# Designing a minibinder for a Paraburkholderia Nudix hydrolase domain

The site on this Nudix hydrolase domain-containing protein from Paraburkholderia poses a mixed chemical problem. A strand offers backbone groups for hydrogen bonding, aliphatic and aromatic side chains spread across the neighbouring strands and helices, and arginines and histidines lie among them. A binder has to cover nonpolar surface while accommodating polar groups that would otherwise interact with water.

Target sequence: MAMKHRATVICHEAGHVLLVARTLSRWALPGGRVKPGETLRDAALRELREETSLQAMNVTYLFQFGGIRTRHYVFVATLPGDAIPKPANEIERCGWFPVSRIASLPASVSTRGIVQLMGHAMGALKRPHEGMRAARRRLRKQNAGTLGAYEHAPTRKRGHAAKRGKRTLR

Starting binder, 64 residues: MTAEEIYEELKEYFEKYKNGRWRIVSEDINTLELPLEDGYFVDLPEGPKTDEDLEEVREEAKKE

This is the structural model for those sequences.
Amino acid sequence: MAMKHRATVICHEAGHVLLVARTLSRWALPGGRVKPGETLRDAALRELREETSLQAMNVTYLFQFGGIRTRHYVFVATLPGDAIPKPANEIERCGWFPVSRIASLPASVSTRGIVQLMGHAMGALKRPHEGMRAARRRLRKQNAGTLGAYEHAPTRKRGHAAKRGKRTLR
Amino acid sequence: MTAEEIYEELKEYFEKYKNGRWRIVSEDINTLELPLEDGYFVDLPEGPKTDEDLEEVREEAKKE
């Protein structure tokens, strides 16, 4: 069985991680295969740019996460303060999701495992405060530009068409 | 939160389970406090890796 080697990138802010999805696909962390002659670090930077349009200032290696057919070399990215992700190439959508939401998202096993490990680290290191709330609002605005209707799809407002049942009491 | 802070927290988290290396026990990763399911693993290095060190790690992993 040929093992695939992938560079996989965590972008995190305010208790959220950046995920990408191809058309009709599960959510995944940005990343992809390492090309011949390419280092893992260069692959991480390239895949993040190709999938989300983000140019990270740096990526730092953390750990390997191994699955059945794929070995992920997991990096965390350092982004410019004004970075705004935009889906690109074969990526249809990208957006920021609270790490706590990963259990309810259709995501690959590896993405779920990696994000949940990060959730433990993030929970231990950060406490909610006023700056955190402002950051969360900013990320939601970014999502509106990159997720559109999907952000609301599972909770799409019910017709709300207030049926005016002509409720004549009988 | 920096990469170094994340690394140190993950190191402490894995030490809590007393074997220093993990195998995935369940597809439902919500149970990370338990060993990972067969066929999955996490390899947390003892310390930060340079780009050169990381390429050596990858070359070694390809021999598997």
């Amino acid at each position: 069985m040929a093992m695939k080697h992938r560079a996989t990138v965590i972008c995190h802010e305010a208790g959220h991680v950046l995920l990408v999805a191809r058309t009709l696909s599960r959510w995944a962390l940005p990343g992809g295969r390492v090309k011949p002659g390419e280092t893992l670090r260069d692959a991480a930077l390239r895949e993040l740019r190709e999938e989300t349009s983000l140019q990270a200032m740096n990526v730092t290696y953390l750990f390997q996460f191994g699955g059945i057919r794929t070995r992920h070399y997991v990096f965390v990215a350092t982004l410019p303060g004004d970075a705004i992700p935009k889906p690109a190439n074969e990526i249809e959508r990208c957006g920021w999701f609270p790490v706590s939401r990963i259990a309810s998202l259709p995501a690959s096993v590896s993405t779920r495992g990696i994000v949940q490990l990060m959730g433990h680290a993030m929970g231990a290191l950060k406490r909610p405060h006023e700056g955190m709330r402002a950051a969360r609002r900013r990320l939601r605005k970014q999502n509106a530009g990159t997720l559109g209707a999907y952000e609301h799809a599972p909770t799409r407002k019910r017709g709300h068409a207030a049926k005016r049942g002509k409720r004549t009491l009988r | 939160m920096t990469a170094e802070e994340i690394y140190e927290e993950l190191k402490e988290y894995f030490e809590k389970y007393k074997n220093g290396r993990w195998r995935i026990v369940s597809e439902d990763i919500n149970t990370l406090e338990l060993p990972l399911e067969d066929g999955y693993f996490v390899d947390l290095p003892e310390g930060p890796k340079t780009d050169e060190d990381l390429e050596e790690v990858r070359e070694e992993a390809k021999k598997e």

The binder meets the site mainly through its first helix, third strand and second helix. Each round mutates the best binder so far, called the reference, and is judged against it. All structures and binding effects described here are computational estimates that only experiments could confirm.

Round 1. Binder Asp43 changes to Lys, and Arg58 to Tyr. Asp43, on the third strand, pairs its backbone with target Gln64. Arg58, on the second helix, rests against target Val34, Leu40 and Tyr73 and hydrogen bonds to the backbone of target Glu38. The pair is predicted to strengthen binding and becomes the reference. Tyr58 gives up that hydrogen bond but keeps the packing and adds target His5, while Lys43 retains the backbone pairing despite lying near positively charged target Arg71. An aromatic ring plausibly suits the largely nonpolar patch, though neither mutation is tested alone.

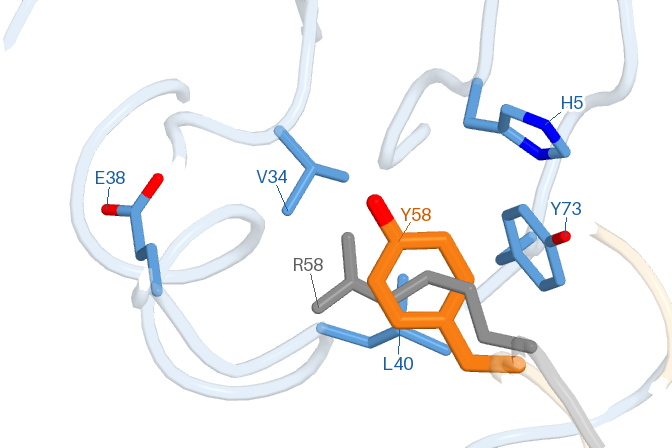
Arg58 to Tyr, with the old side chain in gray, the new one in orange, and target His5, Val34, Glu38, Leu40 and Tyr73 in blue. Only one of the repeated predictions is pictured each time, with dashes for its possible hydrogen bonds; the text follows the consensus of the predictions, so the two can differ.

Round 2. At the binder's amino terminus, Met1 changes to Leu. The methionine touches target His12, Met122 and Leu125, and its backbone hydrogen bonds to that histidine. Predicted binding is essentially unchanged, so the reference stays. Leucine reaches the same residues without the hydrogen bond, suggesting that another nonpolar side chain can serve here.

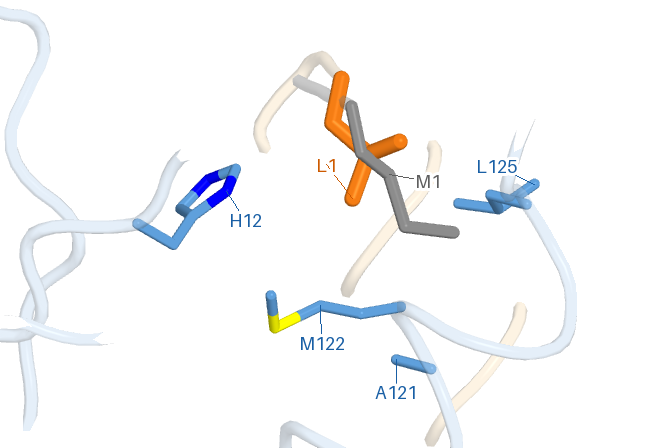
Met1 to Leu, with target His12, Ala121, Met122 and Leu125.

Round 3. Phe14 to Leu alters a residue of the binder's first helix that leans on target Leu117. Expected affinity stays about level, and the mutation is not kept. The smaller leucine only grazes Leu117, so close packing from this position probably contributes little.

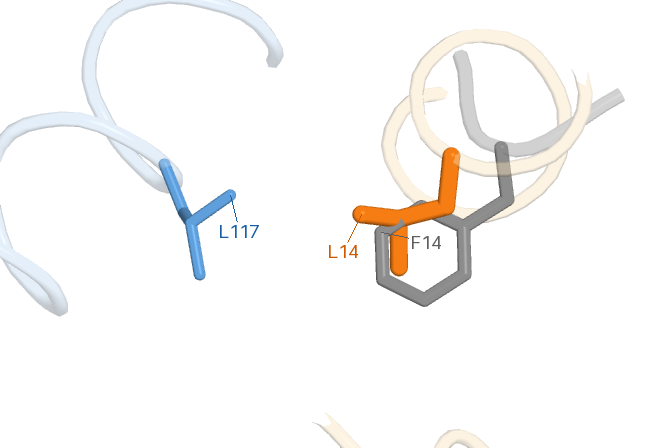
Phe14 to Leu, with target Leu117.

Round 4. Binder Tyr7, a first-helix residue in faint contact with target Leu62, changes to Arg. This design is predicted to bind more weakly and is set aside. The arginine hydrogen bonds to the backbone of target Tyr61 and Leu62, but neighbouring binder Ile6 loses contact with target His12 and Val76. The new bonds may not repay the disturbed packing and the cost of drawing a charged group out of water.

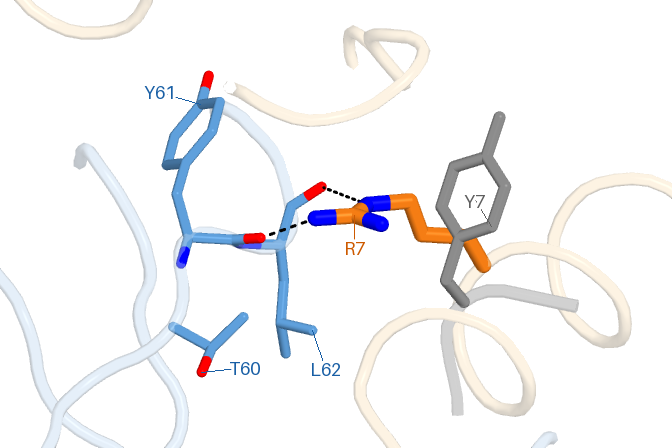
Tyr7 to Arg, with target Thr60, Tyr61 and Leu62.

Round 5. Binder Val42 changes to Ala, and Lys62 to Met. The valine, on the third strand, sits against target Phe63 and Phe65; the lysine, on the second helix, meets target His5. Together the mutations are predicted to leave binding much as it is, and neither is retained. Met62 still meets His5, while Ala42 lightly brushes target Phe63, Gln64, Phe65 and Leu117. A smaller nonpolar residue seems tolerable at position 42, at least in this pairing.

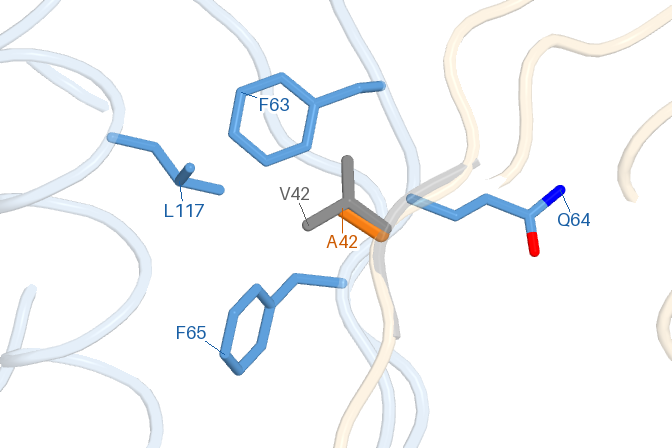
Val42 to Ala, with target Phe63, Gln64, Phe65 and Leu117.

Round 6. Tyr13 to Asp and Leu54 to Asn alter the binder's first and second helices, respectively. Tyr13 lies against target His120 and hydrogen bonds to it, while Leu54 nestles among target Leu40, Tyr61 and Phe75. The combination is expected to reduce affinity sharply and is dropped. Asp13 scarcely reaches His120, Asn54 holds no lasting contact, and binder Leu10 leaves target Leu117. Short polar side chains probably cover these surfaces poorly, although the loss cannot be divided between them.

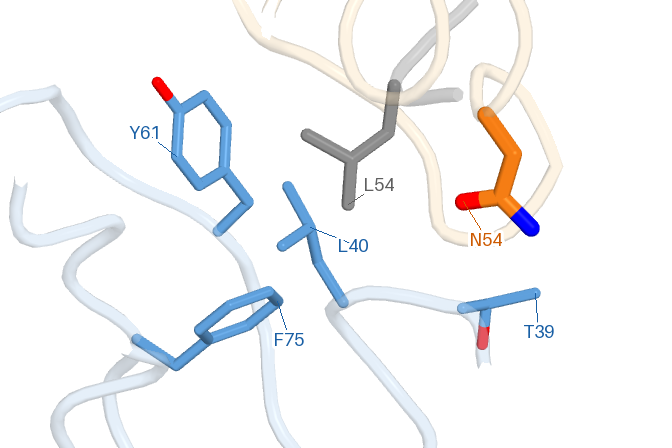
Leu54 to Asn, with target Thr39, Leu40, Tyr61 and Phe75.

Round 7. Trp22 changes to Glu on the binder's first strand, and Glu37 to Pro on its second. Neither original residue consistently touches the target. The variant is predicted to bind more tightly and takes over as the reference. Glu22 has no regular partner, Pro37 skims target Val109, and binder Tyr40 picks up target Ile68. Proline restricts the backbone and might help position the nearby third strand, but these small contact changes do not establish a cause.

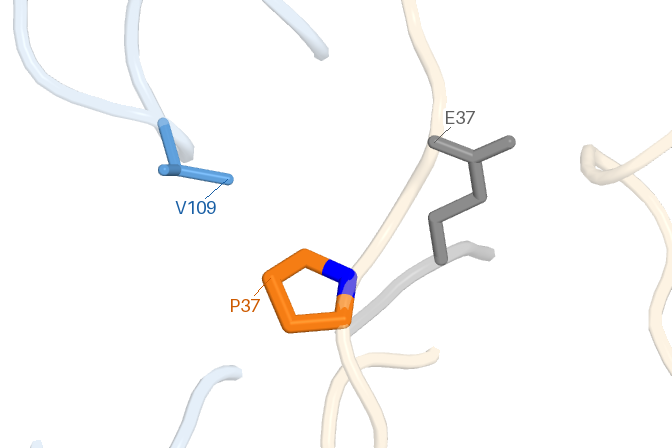
Glu37 to Pro, with target Val109.

Round 8. The binder mutations are Ala3 to Glu and Pro45 to Val. Ala3, early in the first helix, touches target Thr60; Pro45, on the third strand, lies across target Tyr61, Leu62 and Phe63. They are predicted to weaken binding, and the reference stands. Glu3 keeps its contact, but Val45 reaches only Tyr61. Binder Met1 also leaves target His12, and binder Tyr40 leaves target Ile68. Either mutation could be shifting how the binder sits.

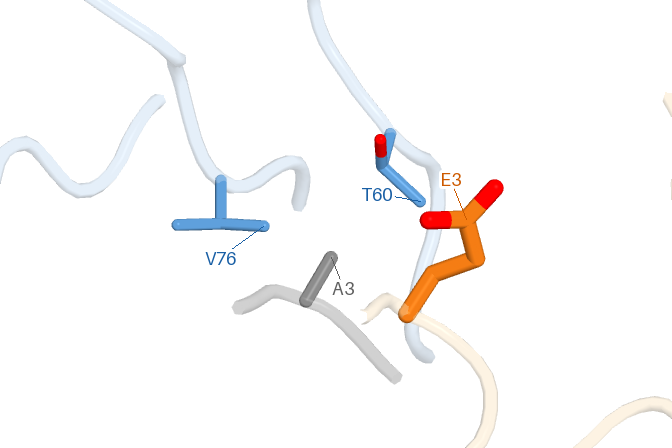
Ala3 to Glu, with target Thr60 and Val76.

Round 9. In the binder's second helix, Glu55 changes to Tyr. The glutamate rests on target Thr39 and hydrogen bonds to the backbone of target Leu40. The mutation is expected to reduce affinity and is discarded. Tyrosine finds no stable partner, binder Leu54 loses target Leu40, and binder Tyr40 loses target Ile68. A carboxylate is a good acceptor for a backbone NH near the start of a helix, and the bulky ring likely cannot reproduce that geometry.

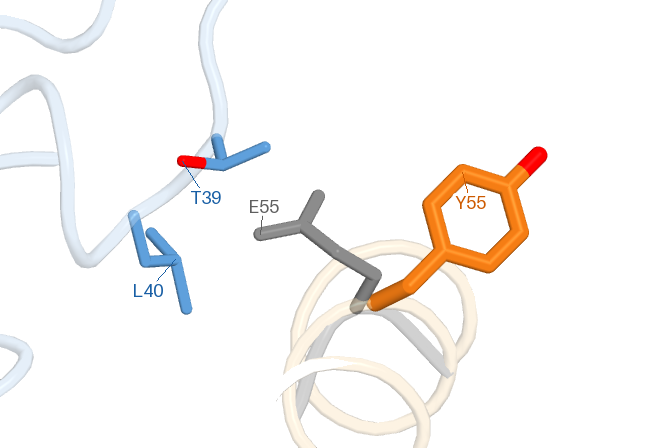
Glu55 to Tyr, with target Thr39 and Leu40.

Round 10. Glu9 to Asp shortens a side chain in the binder's first helix that touches target Ala121, Ala124 and Leu125. The resulting design is predicted to bind more weakly, so glutamate stays. Asp9 reaches only Ala121, and binder Met1 and Ile6 both leave target His12, although binder Val42 gains target Leu117. Since the charge is the same, one plausible explanation is that aspartate, a poorer helix former, unsettles this segment.

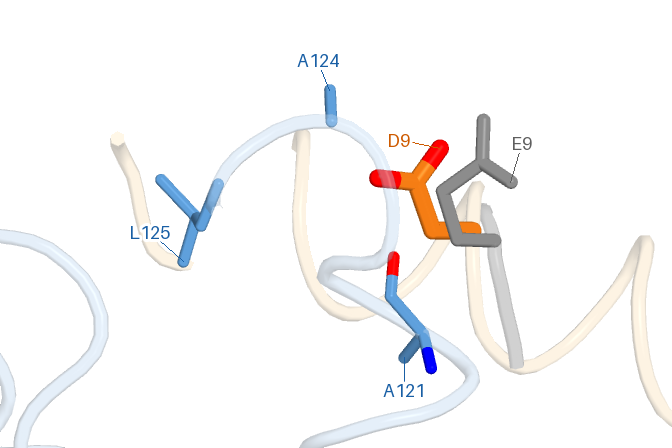
Glu9 to Asp, with target Ala121, Ala124 and Leu125.

Round 11. Binder Phe14 changes to Ile, Tyr17 to Phe, and Glu46 to Leu. Phe14 contacts target Leu117, while the other two sit in loops without regular target partners. The set is expected to enhance affinity and is carried forward. None of the new side chains steadily touches the target. Binder Tyr13 gains a hydrogen bond to target His120, whereas binder Tyr40 loses target Ile68 and binder Pro45 loses target Leu62 and Phe63. These contacts do not readily explain the gain.

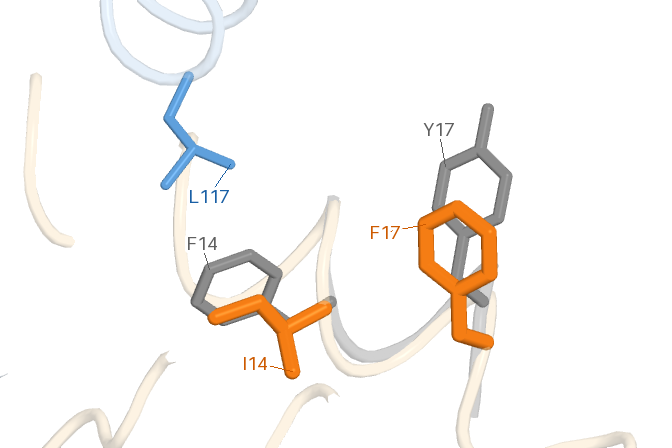
Phe14 to Ile and Tyr17 to Phe, with target Leu117.

Round 12. Glu9 to Phe is combined with Val42 to Asn. In the reference, binder Glu9 lies along target Ala121, Ala124 and Leu125, and binder Val42 against target Phe63 and Phe65. The pair is predicted to weaken binding greatly and is rejected. The modelled placement is too uncertain for new contacts to be described. A polar amide may be unwelcome beside the target's phenylalanines, or the new ring may crowd the target helix, but both ideas are conjecture.

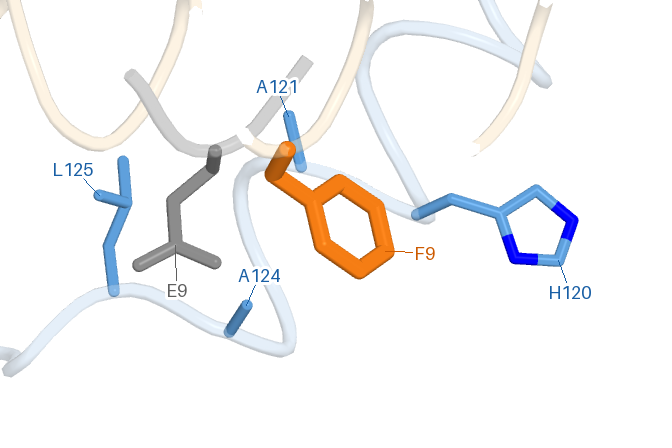
Glu9 to Phe, with target His120, Ala121, Ala124 and Leu125.

Round 13. Binder Glu9, still against target Ala121, Ala124 and Leu125, changes to Lys, and Thr31, a second-strand residue with no persistent target contact, changes to Leu. Predicted to bind more tightly, this design becomes the reference. Lys9 only brushes target Ala121 and Met122, and Leu31 finds no steady partner. Binder Leu10 gains target Leu62 and binder Tyr13 gains target Ala121, while binder Met1 loses its hold on target His12, Ala121 and Leu125. The middle of the first helix may settle more snugly, through either mutation or both.

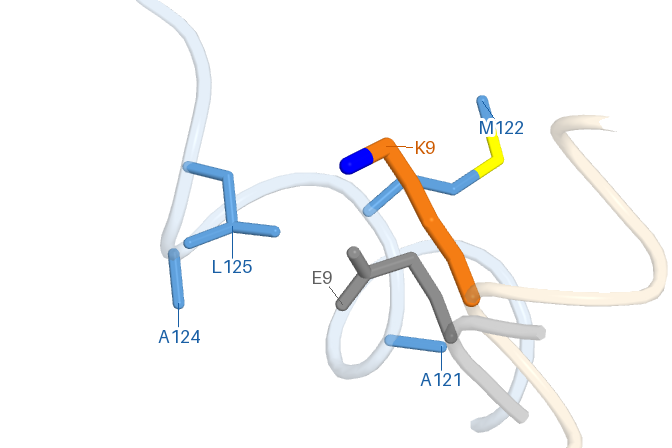
Glu9 to Lys, with target Ala121, Met122, Ala124 and Leu125.

Round 14. Binder Ile6 changes to Leu, and Glu55 to Pro. Ile6, in the first helix, touches target Leu62 and Met122; Glu55 holds target Thr39 and the Leu40 backbone. The mutations are expected to reduce affinity severely, and neither is kept. Leu6 adds target Val76 and Met118, and Pro55 touches target Leu40 and Tyr73, but the hydrogen bond disappears and binder Tyr58 loses target His5 and Leu40. Proline lacks the carboxylate and may reposition the second helix, though Leu6 could share responsibility.

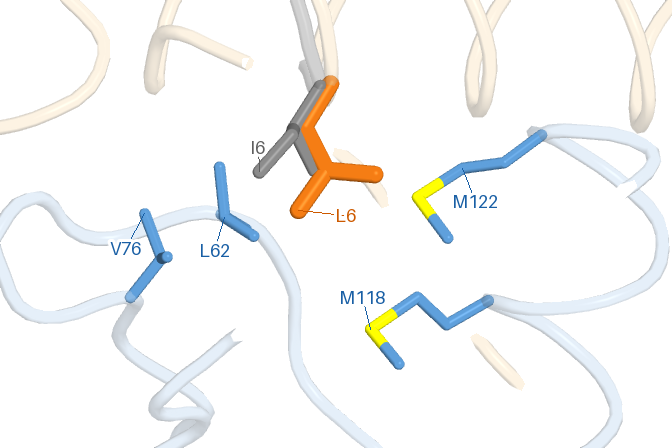
Ile6 to Leu, with target Leu62, Val76, Met118 and Met122.

Round 15. Tyr13 to Arg replaces a ring in the binder's first helix that covers target Leu117, His120 and Ala121. This mutation alone is predicted to weaken binding greatly, so tyrosine remains. Arginine touches His120 and hydrogen bonds to it but abandons the other two residues. Binder Leu10 loses target Leu62, while binder Ile6 gains target Met118. A polar link to the histidine apparently cannot replace the ring's broad nonpolar cover.

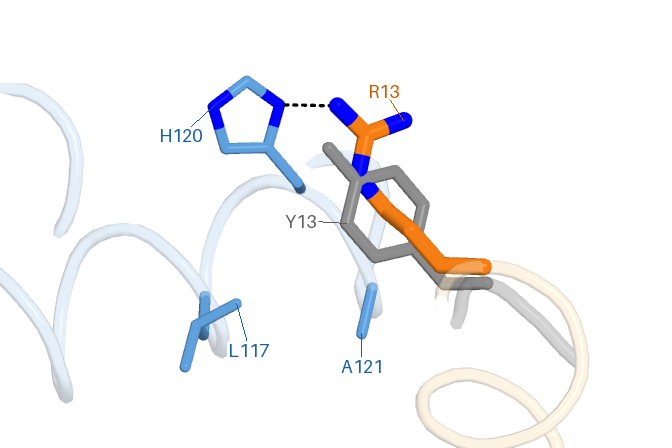
Tyr13 to Arg, with target Leu117, His120 and Ala121.

Round 16. Binder Asn19 changes to Gly, and Lys43 to Glu. Asn19 is a loop residue without a regular target partner; Lys43 pairs its backbone with target Gln64 and lies near target Arg71. No appreciable change in affinity is predicted, and the reference holds. Gly19 remains unengaged, while Glu43 keeps the pairing and forms a salt bridge with Arg71. Charge here may matter little, perhaps because water screens it, whereas the backbone bond persists with Asp, Lys and Glu alike.

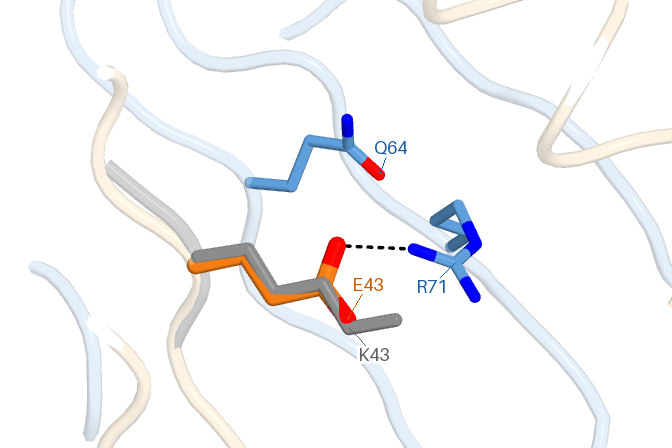
Lys43 to Glu, with target Gln64 and Arg71.

Round 17. Phe41 to Trp and Asp51 to Trp enlarge two binder side chains. Phe41, on the third strand, pairs its backbone with target Gly66 and leans on target Arg71; Asp51, on the second helix, touches target Arg41. The variant is predicted to bind more weakly and is set aside. Trp41 keeps the old contacts and adds target Gln64 and Phe65, but Trp51 makes none that last. Removing an acid beside an arginine may be costly, or the larger ring at position 41 may fit awkwardly.

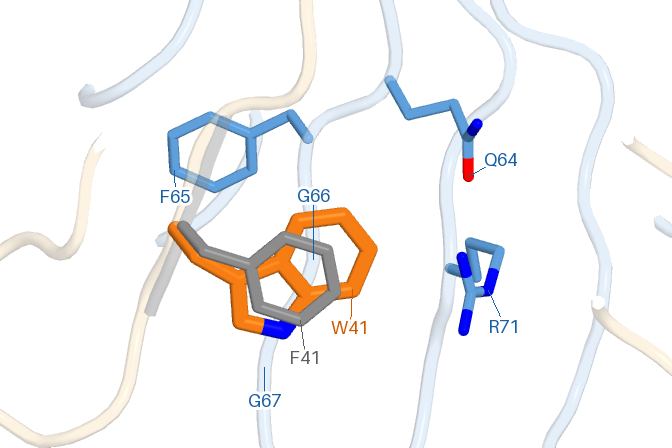
Phe41 to Trp, with target Gln64, Phe65, Gly66, Gly67 and Arg71.

Round 18. Asp28 to Asn removes a negative charge from a binder loop position that has no sustained target contact. The mutation is predicted to strengthen binding and joins the reference. Asparagine makes no sustained contact either, so the interface offers no direct explanation; an effect on loop shape or overall charge is possible.

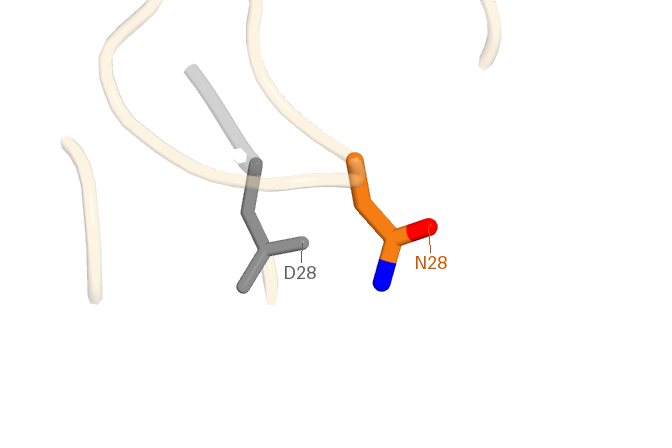
Asp28 to Asn, with no target residue near enough to be drawn.

Round 19. Binder Leu54, seated on the second helix against target Leu40, Tyr61 and Phe75, changes to Asp. The design is predicted to bind far more weakly and is not adopted. Aspartate retains only Tyr61. Elsewhere, binder Ile6 switches partners, binder Tyr13 loses target Ala121, and binder Lys62 loses target His5. In keeping with the asparagine in round 6, a polar group seems poorly suited to this hydrophobic cluster.

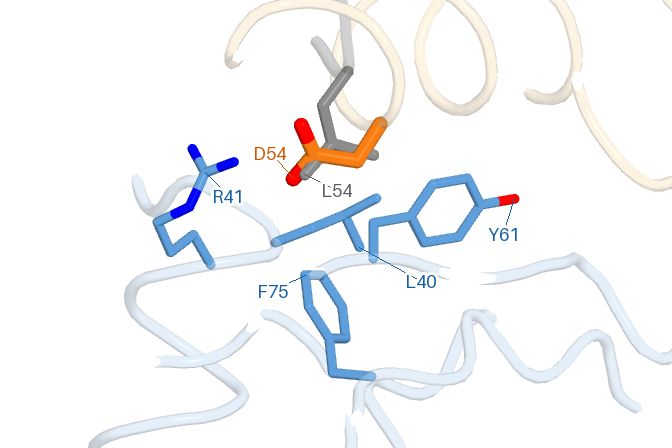
Leu54 to Asp, with target Leu40, Arg41, Tyr61 and Phe75.

The best design overall is the reference from round 18, which is predicted to bind far more tightly than the start and has a confidently modelled interface. It carries Glu9 to Lys, Phe14 to Ile, Tyr17 to Phe, Trp22 to Glu, Asp28 to Asn, Thr31 to Leu, Glu37 to Pro, Asp43 to Lys, Glu46 to Leu and Arg58 to Tyr.

Final binder: MTAEEIYEKLKEYIEKFKNGRERIVSENINLLELPLPDGYFVKLPLGPKTDEDLEEVYEEAKKE

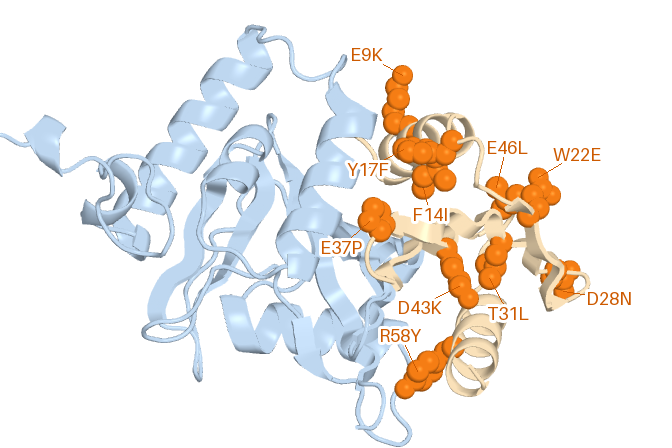
The final complex, with the target in pale blue, the binder in pale orange, and side chains that differ from the start as orange spheres.

Against this target, the predictions favor a paired strand flanked by two helices that cover nonpolar surface. On the strand, binder positions 41 and 43 make backbone hydrogen bonds to target Gly66 and Gln64. Position 43 appears to accept either charge, while a small nonpolar residue at 42 suits target Phe63 and Phe65. On the first helix, they favor an aromatic ring at 13 over target Leu117, His120 and Ala121, supported by aliphatic side chains at binder positions 6 and 10. Positions 1 and 14 tolerate other nonpolar residues.

On the second helix, the favored arrangement has leucine at 54 against target Leu40, Tyr61 and Phe75, and glutamate at 55 bonded to the target's Leu40 backbone. Tyrosine at 58 and an acid at 51, facing target Arg41, also fit, though their support comes from combined mutations. The predictions argue against polar residues at 54, charged replacements at 13, losing the hydrogen bond at 55, aspartate at 9 and arginine at 7. An added contact or salt bridge does not by itself ensure tighter predicted binding, and some favored mutations lie outside the interface altogether.